Designing a nanobody against a YcfA family protein

The target is a YcfA family protein, or possibly one domain of it, with this sequence: MGKYEKLLFQILRGSSDANISFSDLVKLLSHFGFEMRVKGSHHIFRKDGVEERPNLQKEGSKAKPYQVKQVRNLILKYKLGDEE

The binder is a nanobody, numbered sequentially along its chain, that starts as: QVQLVESGGGLVQAGGSLRLSCAASESISSIGAMGWFRQAPGPEREFVATIYTVGDLTYYRNSVKGRFTISRDNAKNTVYLQMNNMKPEDTAVYYCAAGGLFAPRRVEKYDYWGQGTQVTVSS

Predicted structure:
Amino acid sequence: MGKYEKLLFQILRGSSDANISFSDLVKLLSHFGFEMRVKGSHHIFRKDGVEERPNLQKEGSKAKPYQVKQVRNLILKYKLGDEE
Amino acid sequence: QVQLVESGGGLVQAGGSLRLSCAASESISSIGAMGWFRQAPGPEREFVATIYTVGDLTYYRNSVKGRFTISRDNAKNTVYLQMNNMKPEDTAVYYCAAGGLFAPRRVEKYDYWGQGTQVTVSS
Repeated sequence: MGKYEKLLFQILRGSSDANISFSDLVKLLSHFGFEMRVKGSHHIFRKDGVEERPNLQKEGSKAKPYQVKQVRNLILKYKLGDEE
Repeated sequence: QVQLVESGGGLVQAGGSLRLSCAASESISSIGAMGWFRQAPGPEREFVATIYTVGDLTYYRNSVKGRFTISRDNAKNTVYLQMNNMKPEDTAVYYCAAGGLFAPRRVEKYDYWGQGTQVTVSS
């Protein structure tokens, strides 16, 4: 299982939300095709077909559990990875 | 190494139903994704359905959506494909596959494969 597959698995399980790297979370969103803009510490994401525009503020090396939950909910709501 | 064993294939009349099973040699909760591909005469295996072994994610080929249902039983290490309202074009060898967590529709992302089970739909 590759690095981002392991990360996705961790996020979907929901048991390790406090131990997710912020940079890895950002790269996962990029891997799902989100466009990112950085404004200060804010990382703002957009993807065609996704209503939400997540705004993840970096506050250290680890993502906050609520940011991980936000990303998990987007994956589930839109079935991210369902692209041919 | 994960070993996958399919069962439940056979002959069915158009409009009928079959249920395929895929038993895994390891806990499916550690595998990521499991799914079904099919191969009619021709070179390529065609995506049918995939279920993630954690979370509530399922993916279907458009032509089977509403007719086929993929499900899992983690306690039995088994994934099921319930095929209803079957059509002659569903005739194929059906393969169980494991992997594909990021790209559930892409055949090349699946690392482990069963030997296949023949499904034939007579008109």

The target site is largely helical. It combines hydrophobic and aromatic residues, including Y4, L8, F9, L12, L28, F32 and L76, with polar E5, R13 and H31. A loop at the end of the chain adds K79, G81 and the acidic D82, E83 and E84.

All structures and outcomes here are computed, and none has been tested experimentally. Each candidate is built from, and compared with, the best design so far, called the working design. Initially that is the starting nanobody, which has no reliable placement on the target.

The first candidate changes F to L at position 102 and R to W at position 105, both in the binder's CDR3 loop. The pair is predicted to weaken binding. Its placement remains uncertain, so contacts cannot explain why.

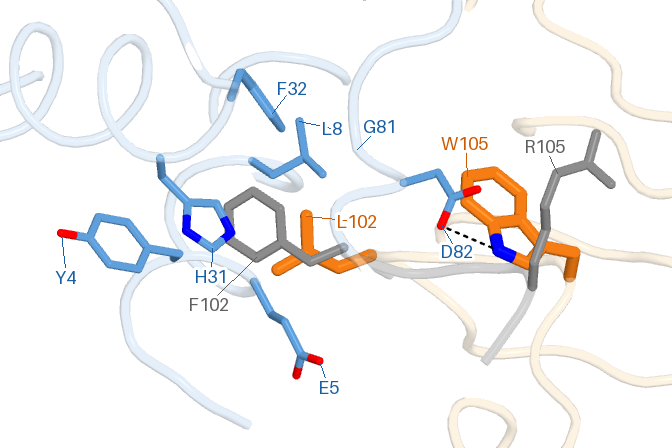
Binder substitutions F to L at position 102 and R to W at position 105 appear with target Y4, L8, F32 and D82, with old side chains gray, new ones orange and target residues blue. Dashes in these pictures mark polar contacts in a single prediction; the discussion ignores those that don't recur across predictions.

Also in CDR3, the next candidate combines L to H at position 101 with F to Y at position 102, making both side chains more polar. This is computed to be unfavorable, again with no dependable interface to interpret.

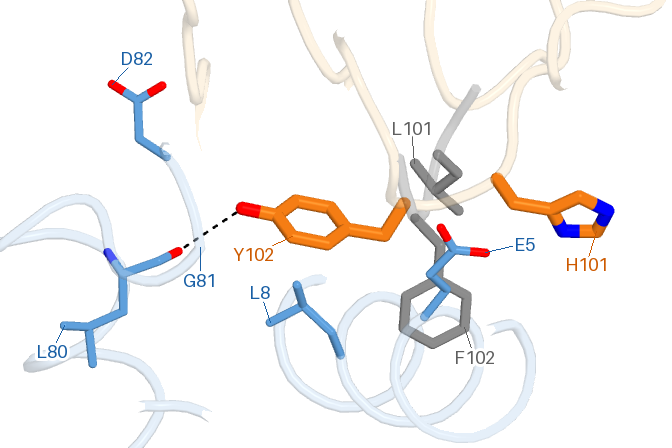
Binder H101 and Y102 appear with target E5, L8 and D82, the old binder overlaid on the new pose.

Another CDR3 pair changes F to K at position 102 and P to Y at position 104, adding a charge and removing a backbone constraint. Binding is predicted to weaken, and the complex stays too uncertain to suggest a cause.

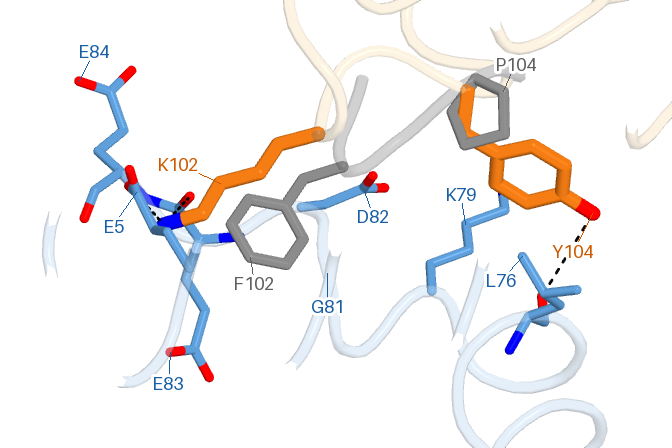
Binder K102 and Y104 appear with target E5, K79 and D82, the old binder overlaid on the new pose.

Next come Y to F at position 59, in CDR2, and F to L at position 102. Together they are predicted to strengthen binding greatly, and both enter the working design. A defined interface emerges: binder F59 lies against target K79 and D82, while L102 nestles among target Y4, E5, L8, H31 and F32. Leucine plausibly suits this largely nonpolar pocket, but it also appeared in the first candidate, so its companions matter and neither substitution earns sole credit.

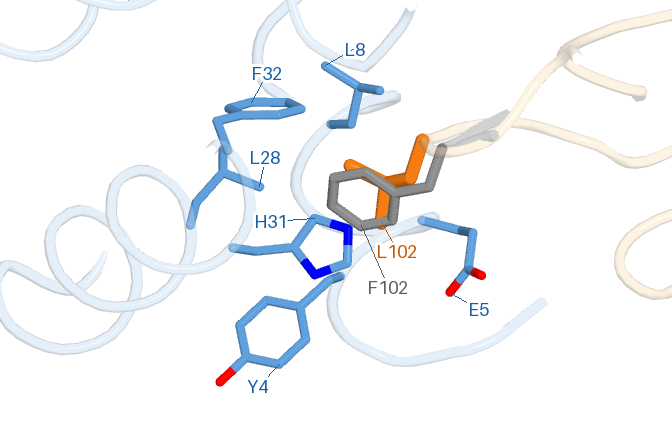
F to L at binder position 102 is shown with target Y4, L8, H31 and F32.

The following candidate changes F back to Y at position 59 and P to L at position 104. Binder F59 rests on target K79 and D82, and P104 grazes G81. The result is computed to be highly unfavorable. The placement becomes uncertain, perhaps because the restored hydroxyl fits poorly or because proline helped shape CDR3.

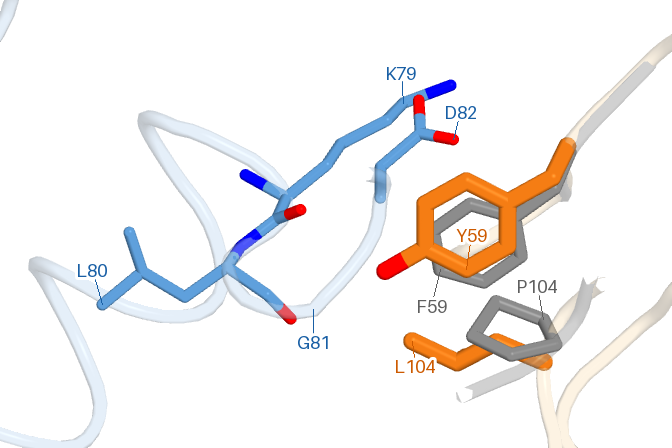
Binder Y59 and L104 are overlaid on the earlier pose, with target K79, G81 and D82.

Now consider Y to D at position 52, in CDR2, with L to P at position 102. Binder Y52 contacts target L12, and L102 occupies the pocket. Predicted binding weakens sharply, and no reliable complex remains. Aspartate may sit badly against a nonpolar surface, while proline could distort the loop and underfill the pocket.

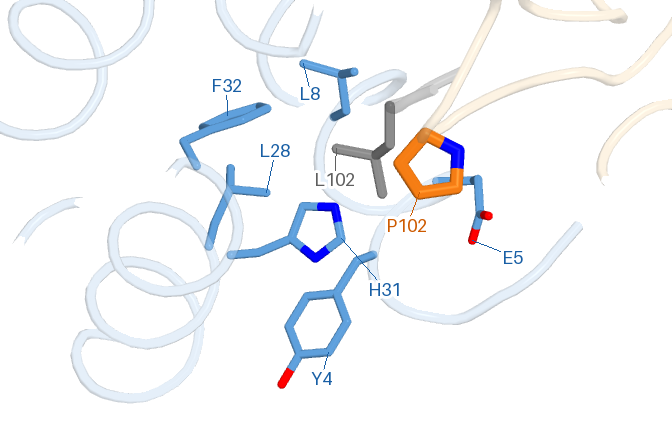
L to P at binder position 102 is overlaid on the earlier pose, with target Y4, L8 and F32.

In CDR1, a candidate changes S to D at position 30 and G to Q at position 32, where both old residues only brush target F9. This is computed to be very unfavorable. Binder D30 makes no lasting contact, although Q32 reaches target M1 and F9. These contacts do not explain the loss; the loop may need glycine's small size or flexibility.

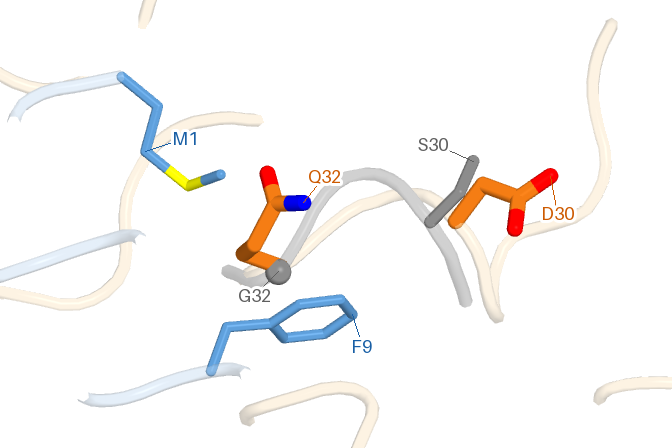
The new binder residues D30 and Q32 are shown with target M1 and F9.

Within CDR2, V to I at position 54 accompanies F to M at position 59. Binder V54 meets target F9, L12 and R13, while F59 meets K79 and D82. Binding is predicted to weaken greatly, and the nanobody loses its defined position. Both replacements are hydrophobic, which suggests that shape matters at one or both sites.

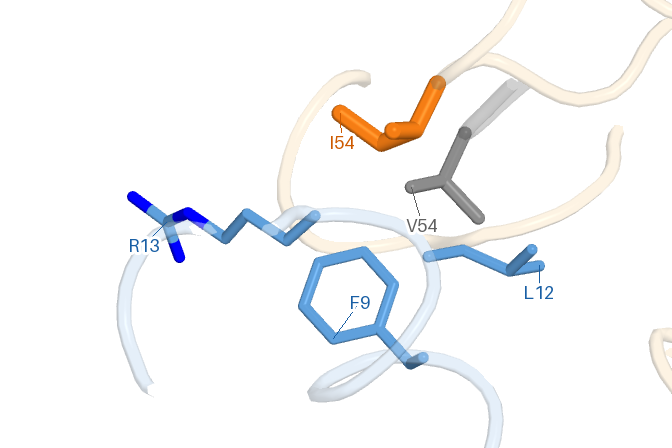
V to I at binder position 54 is shown with target F9, L12 and R13.

The next candidate changes F to L at position 59, removing the ring beside target K79, and L to S at position 101, where leucine touches target M1, E5, L8 and F9. The pair is computed to be strongly unfavorable. No trustworthy placement results, possibly because both substitutions remove nonpolar surface.

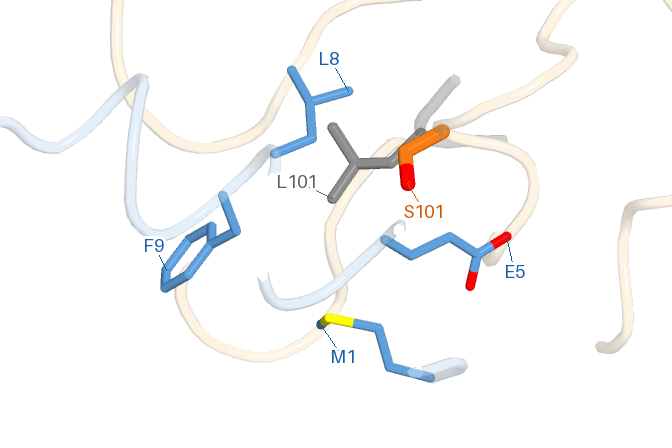
L to S at binder position 101 is shown with target M1, E5, L8 and F9.

Take I to G at position 31, in CDR1, with L to I at position 102. Binder I31 skims target M1, and L102 sits in the pocket. Predicted binding weakens substantially. G31 still skims M1, and I102 retains target Y4, E5, L8 and H31 but loses F32. Isoleucine branches nearer the backbone and may fill the pocket less well, though glycine could also loosen CDR1.

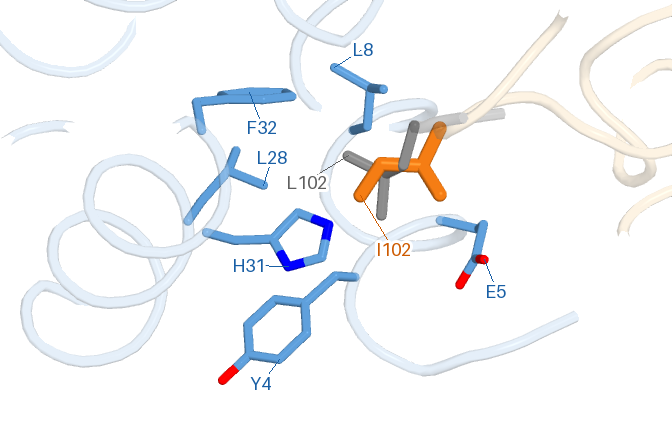
L to I at binder position 102 is shown with target Y4, L8, H31 and F32.

Another candidate changes F to E at position 59, which contacts target K79 and D82, and L to Y at position 102, in the pocket. It is computed to be highly unfavorable, with no dependable pose. Glutamate could attract K79 but repel D82, and tyrosine may be too bulky.

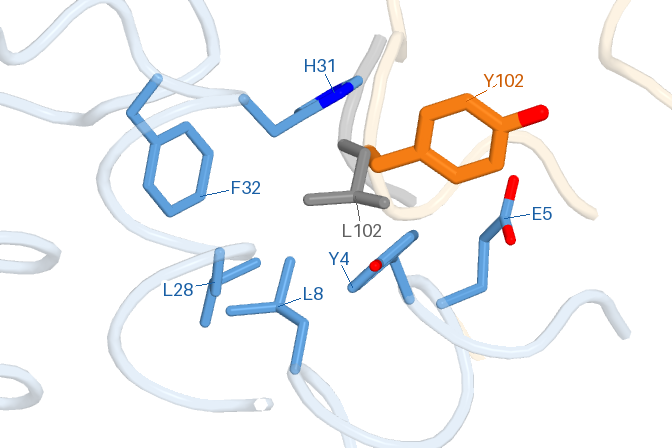
L to Y at binder position 102 is overlaid on the earlier pose, with target L8, H31 and F32.

L to Y at position 102 is next paired with R to G at position 105. Besides replacing the pocket leucine, this removes an arginine that forms salt bridges with target D82 and E84. Binding is predicted to weaken severely. The interface becomes uncertain, and lost charge pairing may compound a poor pocket fit.

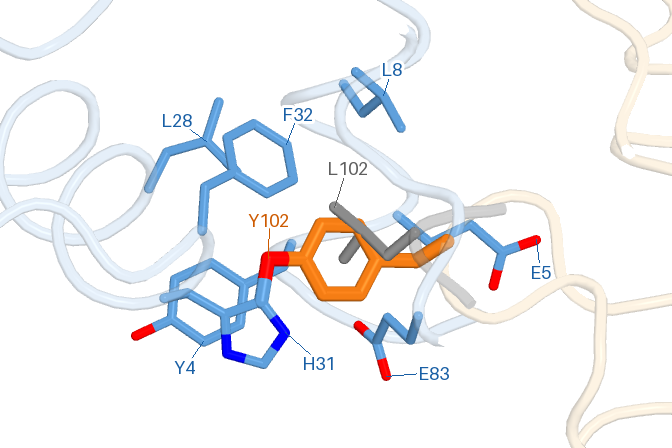
L to Y at binder position 102 is shown with target Y4, H31, F32 and E83.

At the margins, a candidate changes I to L at position 31 and R to L at position 106, in CDR3. Binder I31 lightly touches target M1, and R106 has no consistent partner. This is computed to be unfavorable. The contacts are unchanged and offer no explanation, though losing positive charge near an acidic loop might matter.

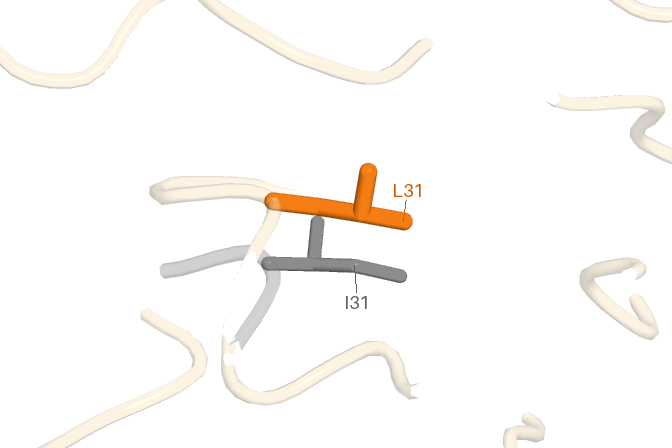
I to L at binder position 31 is shown, with no target residue near enough to draw.

Next, F to I at position 59 joins R to Q at position 105. These replace the ring against target K79 and D82 and the charge paired with D82 and E84. A large weakening of binding is predicted, and the pose is no longer reliable. Glutamine cannot form salt bridges and isoleucine lacks a flat face, so either could contribute.

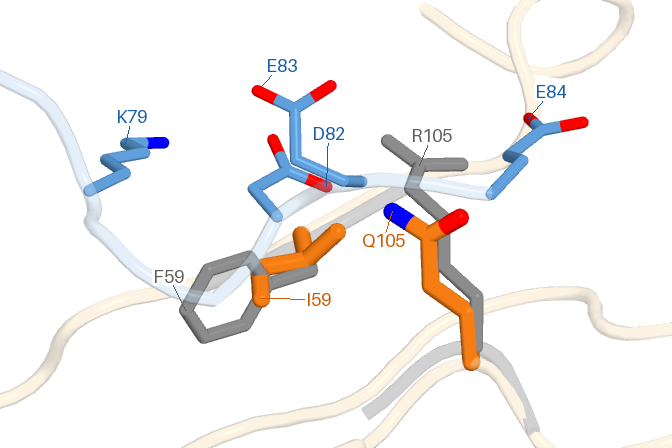
Binder I59 and Q105 are overlaid on the earlier pose, with target K79, D82 and E84.

A further candidate combines L to Y at position 102, in the pocket, with A to T at position 103, where alanine grazes target G81. It is computed to be very unfavorable. Binder Y102 keeps target L8, H31 and F32 and forms a hydrogen bond to H31, but loses Y4 and E5. T103 finds no stable partner, and binder L101 also loses E5. The hydrogen bond apparently cannot offset the disturbed packing.

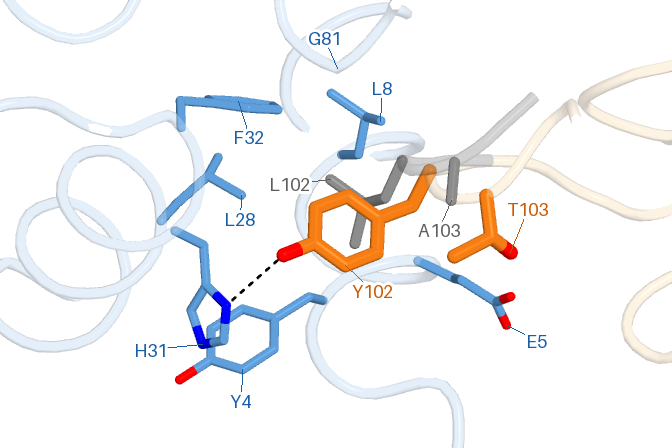
The new binder residues Y102 and T103 are shown with target L8, H31, F32 and G81.

Now take D to G at position 56, in CDR2, with A to R at position 103. Binder D56 has no persistent contact, and A103 only brushes target G81. The pair is predicted to strengthen binding and joins the working design. R103 forms a hydrogen bond to the backbone of target H31 and a salt bridge with E83, although binder R105 loses its bridge to E84. These new bonds probably help. G56 remains without a partner, but removing a negative charge could also contribute.

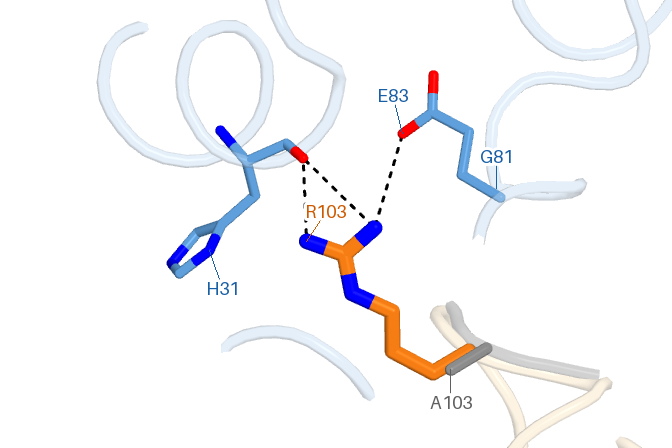
A to R at binder position 103 is shown with target H31, G81 and E83.

The next substitutions are T to Y at position 58, in CDR2, and L to V at position 101. Binder T58 makes a backbone hydrogen bond to target K79, while L101 lies against E5, L8 and F9. The combination is computed to be favorable, and both are kept. Y58 preserves the backbone bond, and V101 touches its neighbors only lightly. Meanwhile binder Y52 gains target L8 and F9, and binder S29 gains a backbone hydrogen bond to R13. The smaller valine may let other residues settle closer, though its effect cannot be separated from that of Y58.

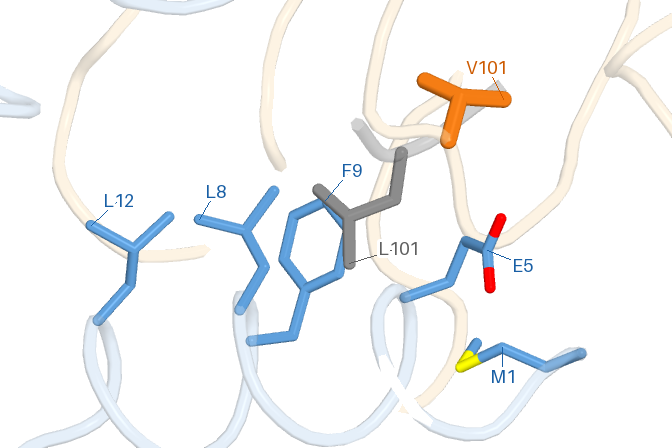
L to V at binder position 101 is shown with target E5, L8 and F9.

Another candidate changes G to I at position 32 and V to M at position 54. Binder G32 grazes target F9, and V54 rests on F9 and R13. Predicted binding weakens greatly. I32 now presses on F9, while M54 contacts L12 and R13. Binder Y52 loses L8 and F9, and R103 loses its bond to target H31, suggesting that added bulk shifts the interface.

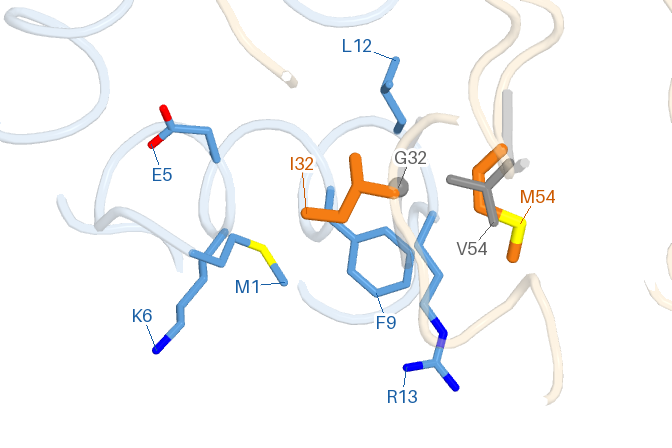
The new binder residues I32 and M54 are shown with target F9, L12 and R13.

The best design overall carries the new residues G56, Y58, F59, V101, L102 and R103. It has a confidently modelled interface and is predicted to bind far more strongly than the starting nanobody. Its sequence is: QVQLVESGGGLVQAGGSLRLSCAASESISSIGAMGWFRQAPGPEREFVATIYTVGGLYFYRNSVKGRFTISRDNAKNTVYLQMNNMKPEDTAVYYCAAGGVLRPRRVEKYDYWGQGTQVTVSS

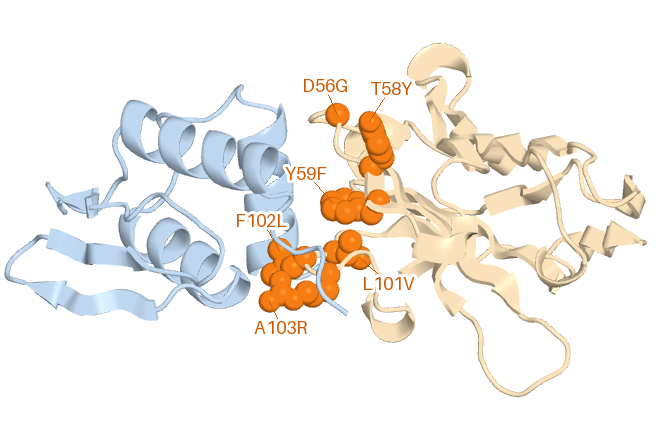
The whole final complex shows the target in pale blue, the binder in pale orange and the substituted side chains as orange spheres.

For this target, the predictions favor closely fitted nonpolar side chains on the helices and positive charge beside the acidic loop. Binder L102 fills the pocket formed by target Y4, E5, L8, L28, H31 and F32. Aromatic Y52 and compact V54 cover the target's L8, F9, L12 and R13, with a small hydrophobic residue at binder position 101. Around target K79, binder L57 and the F59 ring supply packing, and position 58 supplies a backbone hydrogen bond. Arginines at binder positions 103 and 105 pair with target E83 and D82, while R106 bonds to the backbone of E84.

Because the substitutions came in pairs, advice on single positions is an inference. The predictions favor keeping phenylalanine at binder position 59 and the CDR3 arginines, and avoiding extra bulk at positions 32 and 54, aspartate at 52, polar residues at 101, and aromatic, charged or differently shaped replacements for leucine at 102.